Replacements in a nanobody against an Acidobacteriota CSD domain-containing protein

The target, a CSD domain-containing protein from unclassified Acidobacteriota (possibly one domain of it): MTGIVKKIDAQGFGIIDGADGSKVPFIRSDVMNRHILEPGQKVIFSVRRVKDQAFAENVVVMREQHNW

The starting nanobody, numbered sequentially along its chain: QVQLQESGGGLVQAGGSLRLSCAASGSDVVEYYLGWYRQAPGKEREFVAGINVFGYTLYADSVKGRFTISRDNDTVYLQMNSLKPEDTAVYYCAAIPMESFSENATPDYWGQGTQVTVSS

Backbone model:
């Protein structure tokens, strides 16, 4: 699933606005490719459900510009 | 938007236990820490405990070891053990923005409160 980082707190907990309109909580330790997170970053992630609550896993931050 | 409804208050003897419940509803509940505040007569409302959707908890020093906060989806519980007369207060469920969470934060939403009375 794709989404946009909405917010992240000082403890490393955050919310993604999913492309399907869902709000998906995540932990910064589940972000695979960056240590620094900012609101507005585009992400790709897997959804894991625990007791019907969705959580984001394997979060990959996509850069707006890539220089290869 | 979050709506909060407390339950489980009552009268208990010192040394007893009570369990409070708070049902949260709304489209944005996952964005909030859910917690408990209390207000004794003639005192300001004070932080008791808070928990987020991942189970991260924070407690006031006055209740550590006696109170346990827990969360099951959008329902939050406060297990209060070893109650003392000084725990007598109105207990409020509250929703605190995750980016502002601290013992001094101002919650965005409040429940209506439930009375807890601990007799000696």
């Amino acid at each position: 699933m794709t989404g946009i980082v909405k917010k992240i707190d000082a403890q490393g907990f955050g919310i993604i606005d999913g492309a399907d309109g869902s709000k998906v909580p995540f932990i910064r330790s589940d972000v695979m490719n960056r240590h620094i997170l900012e609101p507005g970053q585009k992400v790709i992630f897997s959804v894991r459900r625990v007791k019907d609550q969705a959580f984001a896993e394997n979060v990959v931050v996509m850069r707006e510009q890539h220089n290869w | 938007q979050v709506q909060l409804q407390e339950s489980g208050g009552g009268l208990v003897q010192a040394g007893g236990s009570l369990r409070l419940s708070c049902a949260a509803s709304g489209s944005d509940v996952v964005e909030y820490y859910l917690g408990w505040y209390r207000q004794a007569p003639g005192k300001e409302r004070e932080f008791v405990a808070g928990i987020n959707v991942f189970g991260y908890t924070l407690y006031a020093d006055s209740v550590k070891g006696r109170f346990t906060i827990s969360r099951d989806n959008d329902t939050v519980y406060l297990q209060m053990n070893s109650l003392k007369p000084e725990d007598t207060a109105v207990y409020y469920c509250a929703a605190i923005p995750m980016e502002s969470f601290s013992e001094n934060a101002t919650p965005d939403y409040w429940g209506q409160g439930t009375q807890v009375t601990v007799s000696s």

All structures and binding outcomes here are predictions from modelled interfaces, not measurements.

Round 1. The binder was changed by F54Y in CDR2 and E99S in CDR3, with no net effect predicted for binding. Tyr54 lay against the target's Phe13, Pro25, Phe26, Ile27 and Phe55, as Phe54 had, and added hydrogen bonds to the backbone from Pro25 to Ile27. Ser99 gave up the salt bridge to the target's Lys7. Gain and loss may have cancelled, and the starting design remained the parent sequence.

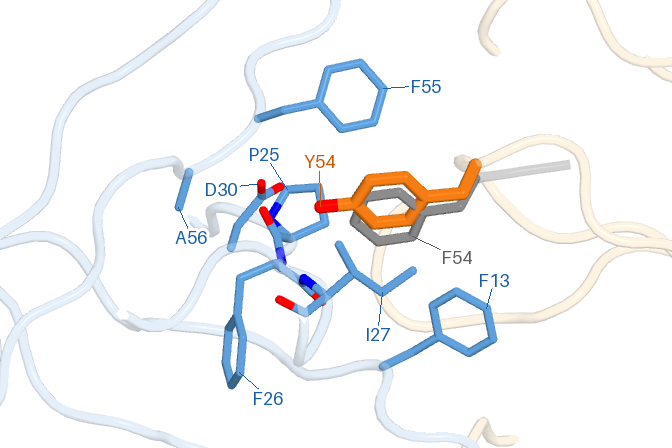
F54Y among the target's Phe13, Pro25, Phe26, Ile27 and Phe55, with the old side chain gray, the new one orange and target residues blue. Only one of the repeated predictions is pictured each time, with dashes for its possible hydrogen bonds; some don't hold up in repeat predictions, and the text doesn't count them.

Round 2. According to the prediction, Y33N in CDR1 with N52I in CDR2 made the binder far worse at holding the target. Tyr33 had hydrogen-bonded to the target's Asp9, while Asn52 only grazed its Phe13. The variant could not be placed reliably, but the much shorter asparagine might have failed to reach Asp9. Both replacements were dropped.

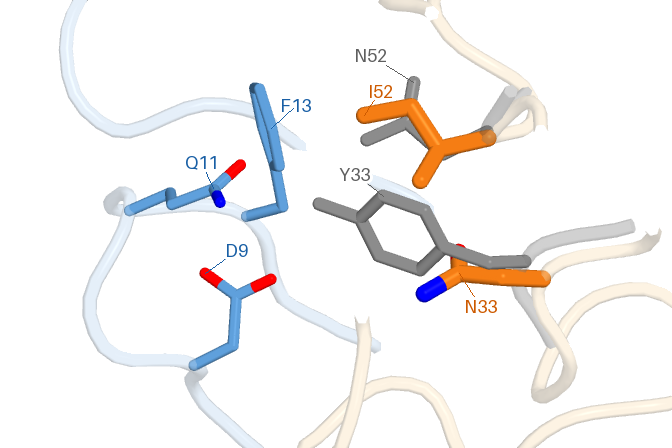
Y33N and N52I near the target's Asp9, Gln11 and Phe13.

Round 3. The interaction between the target and the M98L, E99G variant was predicted to be essentially unaffected. In CDR3, Leu98 kept the target's Ile15 and reached Pro25, but left Lys7, Asp9 and Phe13. Gly99 lost the Lys7 salt bridge, and the binder's Glu31 and Tyr33 also lost polar contacts. Its Phe101 perhaps compensated, resting against Phe13 and making a backbone hydrogen bond to Asp9. The parent sequence stayed unchanged.

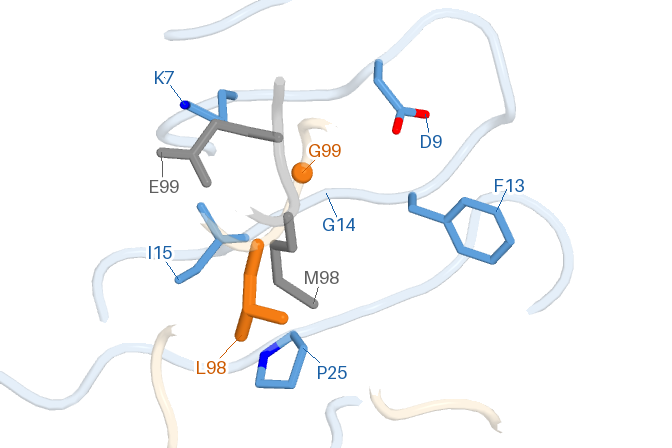
M98L and E99G near the target's Lys7, Asp9, Phe13 and Ile15, with the old binder laid onto the new pose.

Round 4. Following Y56D in CDR2 and E99R, the complex was predicted to be much less stable. No dependable pose emerged. Aspartate removed a ring that had leaned on the target's Gln11 and Phe13, and arginine put a positive charge where glutamate had paired with Lys7. Since uncharged residues at 99 had been tolerated, repulsion was plausible, though Asp56 could equally have been responsible. Neither was kept.

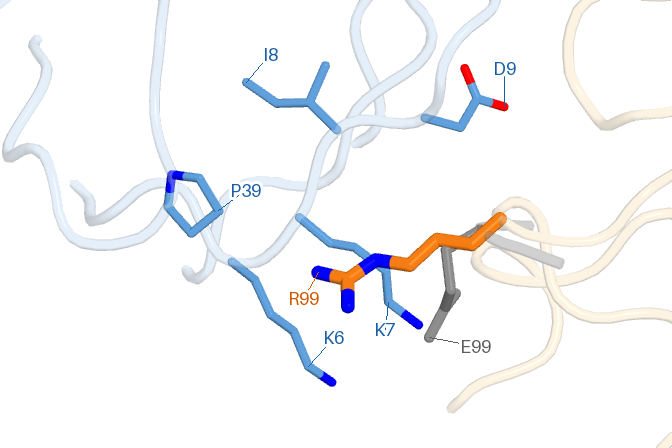
E99R near the target's Lys6, Lys7 and Asp9.

Round 5. The binder was changed by F54Y and Y56Q, and predicted binding improved. Tyr54 kept its hydrophobic neighbours and hydrogen-bonded to the backbone of the target's Pro25 and Phe26. Gln56 left Phe13 but hydrogen-bonded to the Gln11 backbone, a job that suits a flexible amide. The binder's Tyr33 and Asn52 now settled against Phe13. Neither replacement was tested alone, and together they became the new parent sequence.

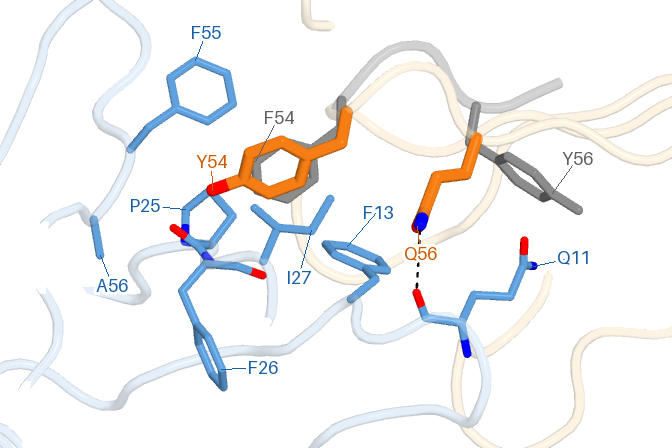
F54Y and Y56Q beside the target's Gln11, Phe13, Pro25 and Phe26.

Round 6. According to the prediction, Y54F with M98F left the binder far worse at holding the target. Phe54 kept the ring contacts but lost the backbone hydrogen bonds. Phe98 covered much the same patch as methionine, trading the target's Ile8 for Ile15. Meanwhile the binder's Tyr33, Asn52 and Val53 all came away from the target's Phe13, suggesting that the rigid ring at 98 had disturbed the surrounding fit. The pair was discarded.

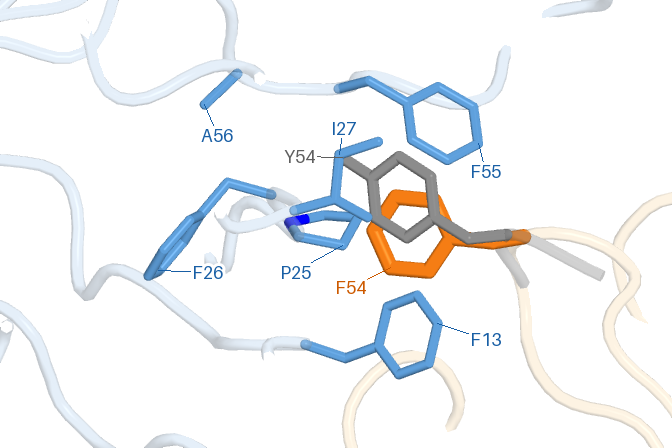
Y54F among the target's Phe13, Pro25, Phe26, Ile27 and Phe55.

Round 7. The interaction between the target and the Y33S, V53I variant was predicted to suffer badly. Its pose was too uncertain to read. Serine has a hydroxyl, but probably lacked the reach to replace Tyr33 at the target's Asp9 and Phe13. In CDR2, isoleucine may also have crowded the space that Val53 occupied against Phe13, Pro25 and Phe55. The parent sequence was retained.

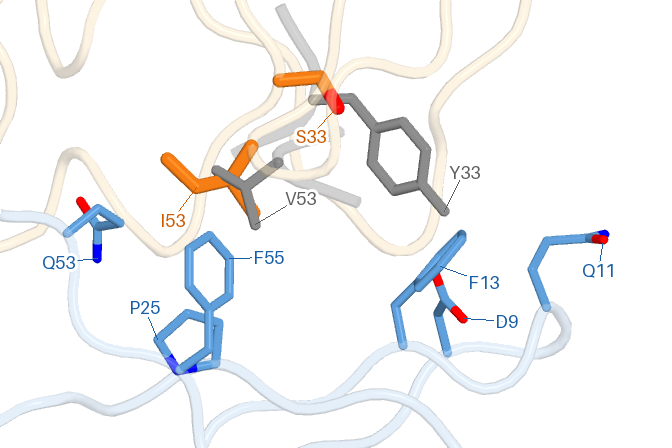
Y33S and V53I near the target's Asp9, Phe13, Pro25 and Phe55.

Round 8. Following Y33W and Y54R, the modelled complex was far less stable. Trp33 preserved the hydrogen bond to the target's Asp9 and contact with Phe13. Arg54 gained a salt bridge to the target's Asp30 but lost Pro25 and the backbone hydrogen bonds. A charged chain was probably a poor substitute for a ring in this hydrophobic patch, although tryptophan's bulk may have contributed. Neither replacement went forward.

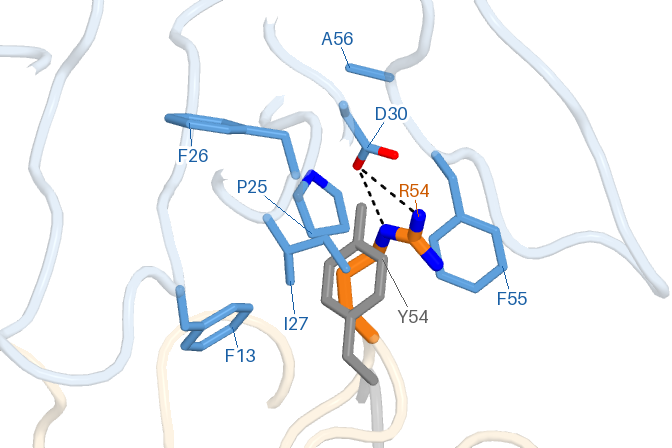
Y54R near the target's Phe13, Pro25, Ile27, Asp30 and Phe55.

Round 9. The binder was changed by N52R and F101M, and a large impairment of binding was predicted. The variant found no trustworthy position on the target. Asn52 had sat against the target's Phe13, whereas Phe101 in CDR3 had no lasting contact. Fitting a long, charged arginine beside Phe13 was the likelier difficulty, but an effect on the shape of CDR3 could not be excluded. Both were dropped.

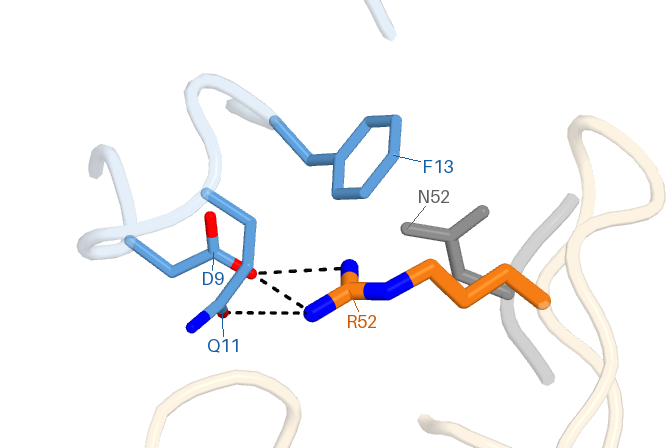
N52R near the target's Asp9, Gln11 and Phe13.

Round 10. According to the prediction, Y33F with E99D made the binder much worse at holding the target. There was no reliable structure to inspect. Phenylalanine kept the ring but lacked the hydroxyl that could bond to the target's Asp9. Aspartate kept the charge but shortened the reach toward Lys7. Even conservative replacements can remove the geometry a polar contact needs, and the parent sequence stood.

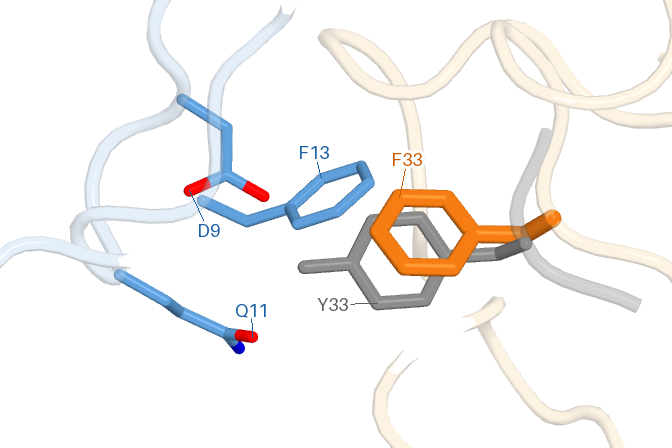
Y33F near the target's Asp9, Gln11 and Phe13.

Round 11. The interaction between the target and the E31H, E99D variant was predicted to suffer severely. Again the placement was unresolved. Glu31 in CDR1 had formed salt bridges with the target's Lys6, Lys7 and Lys23, which a mostly neutral histidine could not replace. Shortening residue 99 as well may have left Lys7 without an acidic partner. The pair was set aside.

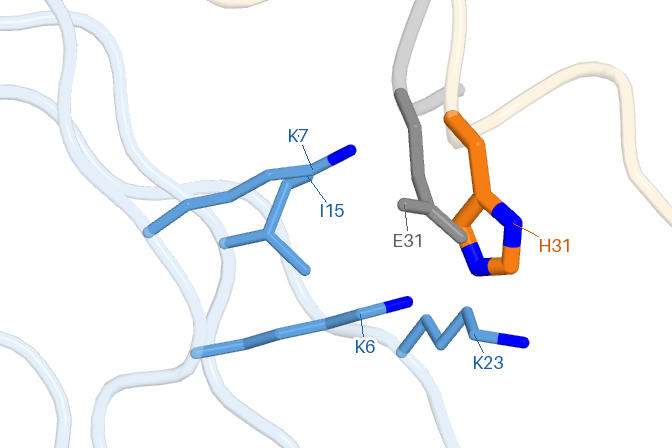
E31H near the target's Lys6, Lys7, Ile15 and Lys23, with the variant laid onto the parent's pose.

Round 12. Following Y33M and N52R, the complex was computed to be much less stable. Met33 held neither Asp9 nor Phe13 of the target, and the binder's Gln56 lost its hold on Gln11. Arg52 still touched Phe13, so arginine could be accommodated, though perhaps at its neighbours' expense. The result fitted a need for a hydrogen-bonding ring at 33 without isolating it. Neither replacement was kept.

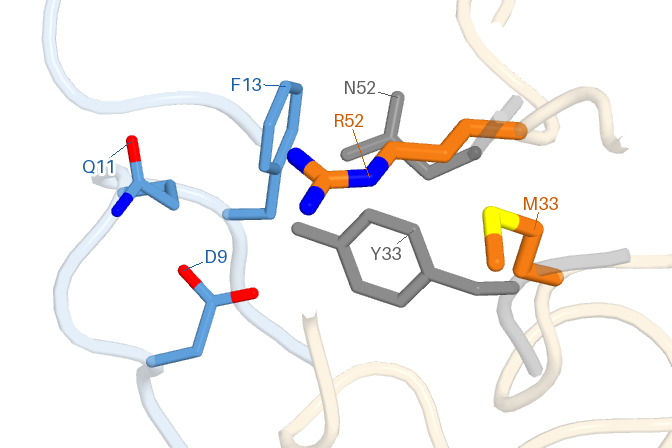
Y33M and N52R near the target's Asp9, Gln11 and Phe13.

Round 13. The binder was changed by T57H in CDR2 and F101T, with essentially no consequence for predicted binding. Neither position engaged the target consistently before or after, which probably explained the tolerance. This also pointed toward Arg52 as the difficulty in round 9. The parent sequence was unchanged.

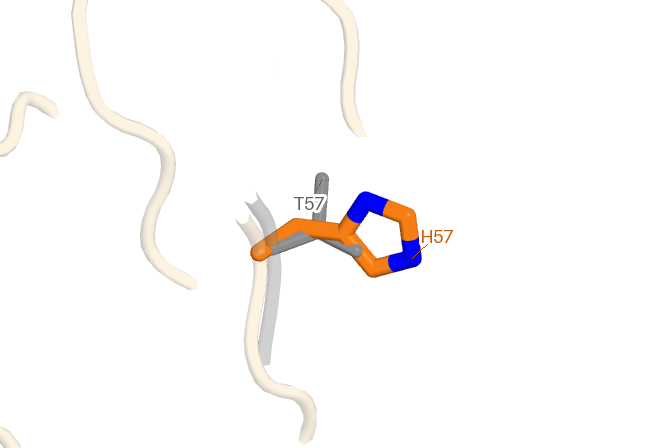
T57H, with no target residue close enough to be drawn.

Round 14. According to the prediction, V30F in CDR1 with Q56Y made the binder far worse at holding the target. No pose could be trusted. Val30 had touched the target's Pro25, and phenylalanine would need more room there. Tyrosine removed the amide that bonded to the Gln11 backbone, but the starting design had accommodated Tyr56, so the old contacts did not explain so large a loss. The variant was discarded.

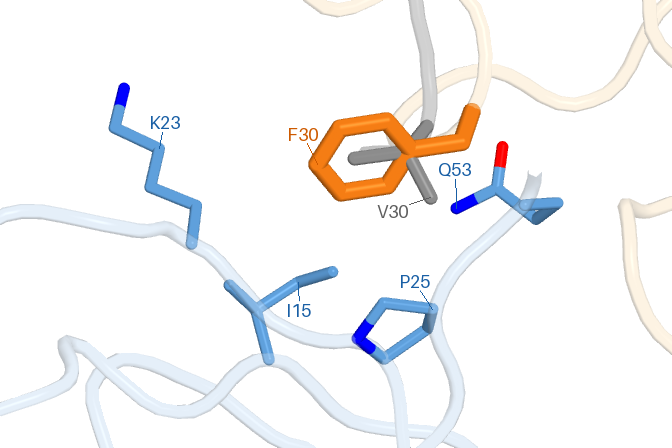
V30F near the target's Ile15, Lys23, Pro25 and Gln53.

Round 15. The interaction between the target and the D28N, E31D variant was predicted to suffer greatly. In CDR1, neutral Asn28 lost the salt bridge to the target's Lys23. Asp31 still paired with Lys23 but no longer reached Lys6 or Lys7. This basic patch appeared to reward both negative charge and the length to deliver it. Both replacements were dropped.

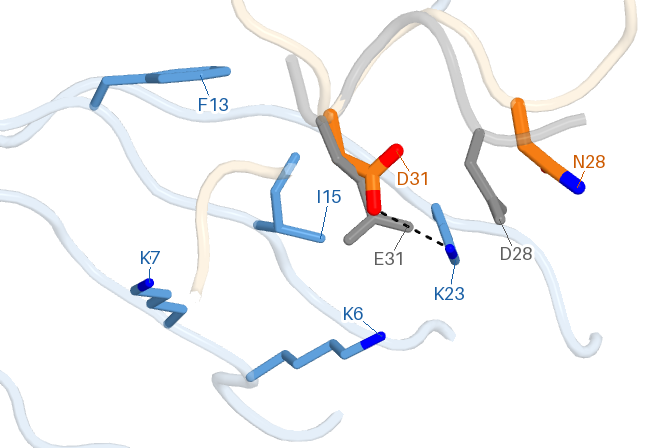
D28N and E31D near the target's Lys6, Lys7, Ile15 and Lys23.

Round 16. Following V30F and Y54F, the complex was predicted to be more stable. Where valine had touched only the target's Pro25, Phe30 spread across Ile15, Lys23, Pro25 and Gln53. Phe54 kept its hydrophobic contacts without the backbone hydrogen bonds. The binder's Gln56 reached Ile27 and its framework Asn73 bonded to the Val50 backbone, while Glu31 lost its Lys6 salt bridge. Broader nonpolar contact plausibly outweighed the losses. Both replacements had fared poorly with other partners, in rounds 6 and 14, showing how much context mattered. This variant became the parent sequence.

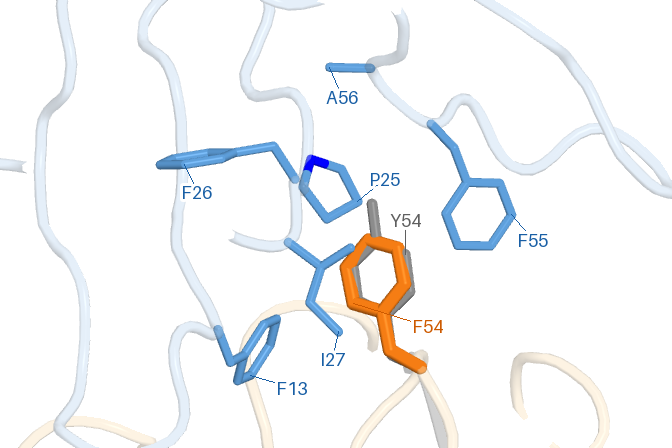
Y54F among the target's Phe13, Pro25, Phe26, Ile27 and Phe55.

Round 17. The binder was changed by Y33T and E99W, and predicted binding was sharply impaired. Its placement remained uncertain. Threonine was probably too short to take over from Tyr33 at the target's Asp9 and Phe13, while tryptophan put uncharged bulk where the Lys7 salt bridge had been. Neither was carried forward.

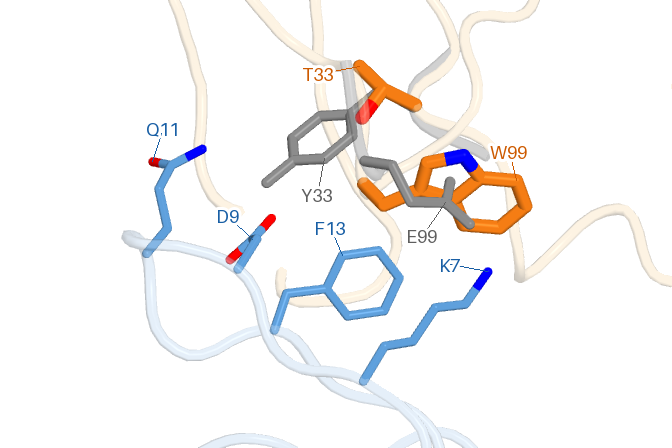
Y33T and E99W near the target's Lys7, Asp9 and Phe13, with the variant laid onto the parent's pose.

Round 18. According to the prediction, D28N with F54H left the binder much worse at holding the target. Asn28 again lost the salt bridge to the target's Lys23. The smaller, more polar His54 kept Phe26, Ile27 and Phe55 but lost Phe13 and Pro25, and the binder's Asn73 let go of Val50 and Gln53. Either replacement could have caused the decline, and the parent sequence stayed.

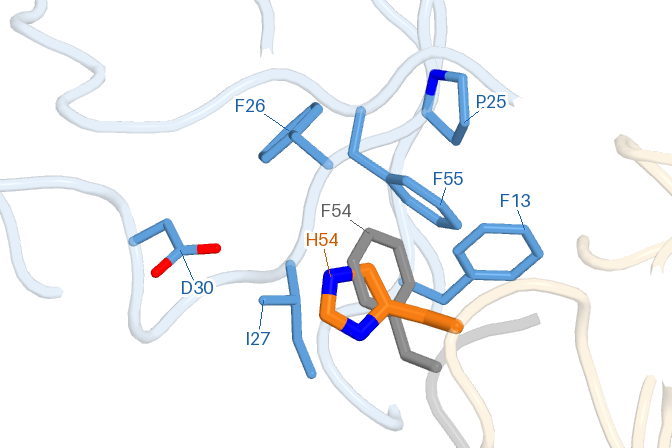
F54H near the target's Phe13, Pro25, Phe26, Ile27 and Phe55.

The best design came from round 16 and differed from the start only by V30F and Y56Q, position 54 having returned to phenylalanine. It was predicted to bind far better than the start, with moderate confidence in its interface.

Its sequence: QVQLQESGGGLVQAGGSLRLSCAASGSDVFEYYLGWYRQAPGKEREFVAGINVFGQTLYADSVKGRFTISRDNDTVYLQMNSLKPEDTAVYYCAAIPMESFSENATPDYWGQGTQVTVSS

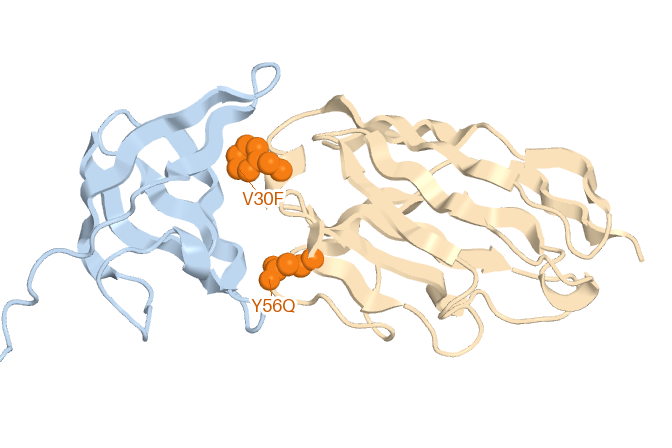
The whole final complex, with the target pale blue, the binder pale orange and the side chains that differ from the start as orange spheres.

The predictions favored covering the target's hydrophobic strand surface around Phe13, Ile15, Pro25, Ile27 and Phe55. On the binder, that meant phenylalanine or tyrosine at 54 and, alongside Phe54 and Gln56, phenylalanine at 30. Compact Asn52 and Val53 and flexible Met98 completed the fit around Phe13.

They also favored specific polar partners: the binder's Tyr33 for the target's Asp9, Gln56 for the Gln11 backbone, and acidic Asp28 and Glu31 for the patch formed by Lys7 and Lys23. Glu99 added a salt bridge to Lys7, though early variants managed with serine or glycine there. Binder positions 57 and 101 appeared tolerant.

The changes to avoid, on these predictions, were replacing Tyr33, neutralizing Asp28, shortening or neutralizing Glu31, and introducing arginine at 52, 54 or 99, histidine at 54, phenylalanine at 98, or aspartate or tryptophan at 99. Because every replacement was tested in a pair, each preference remained an inference.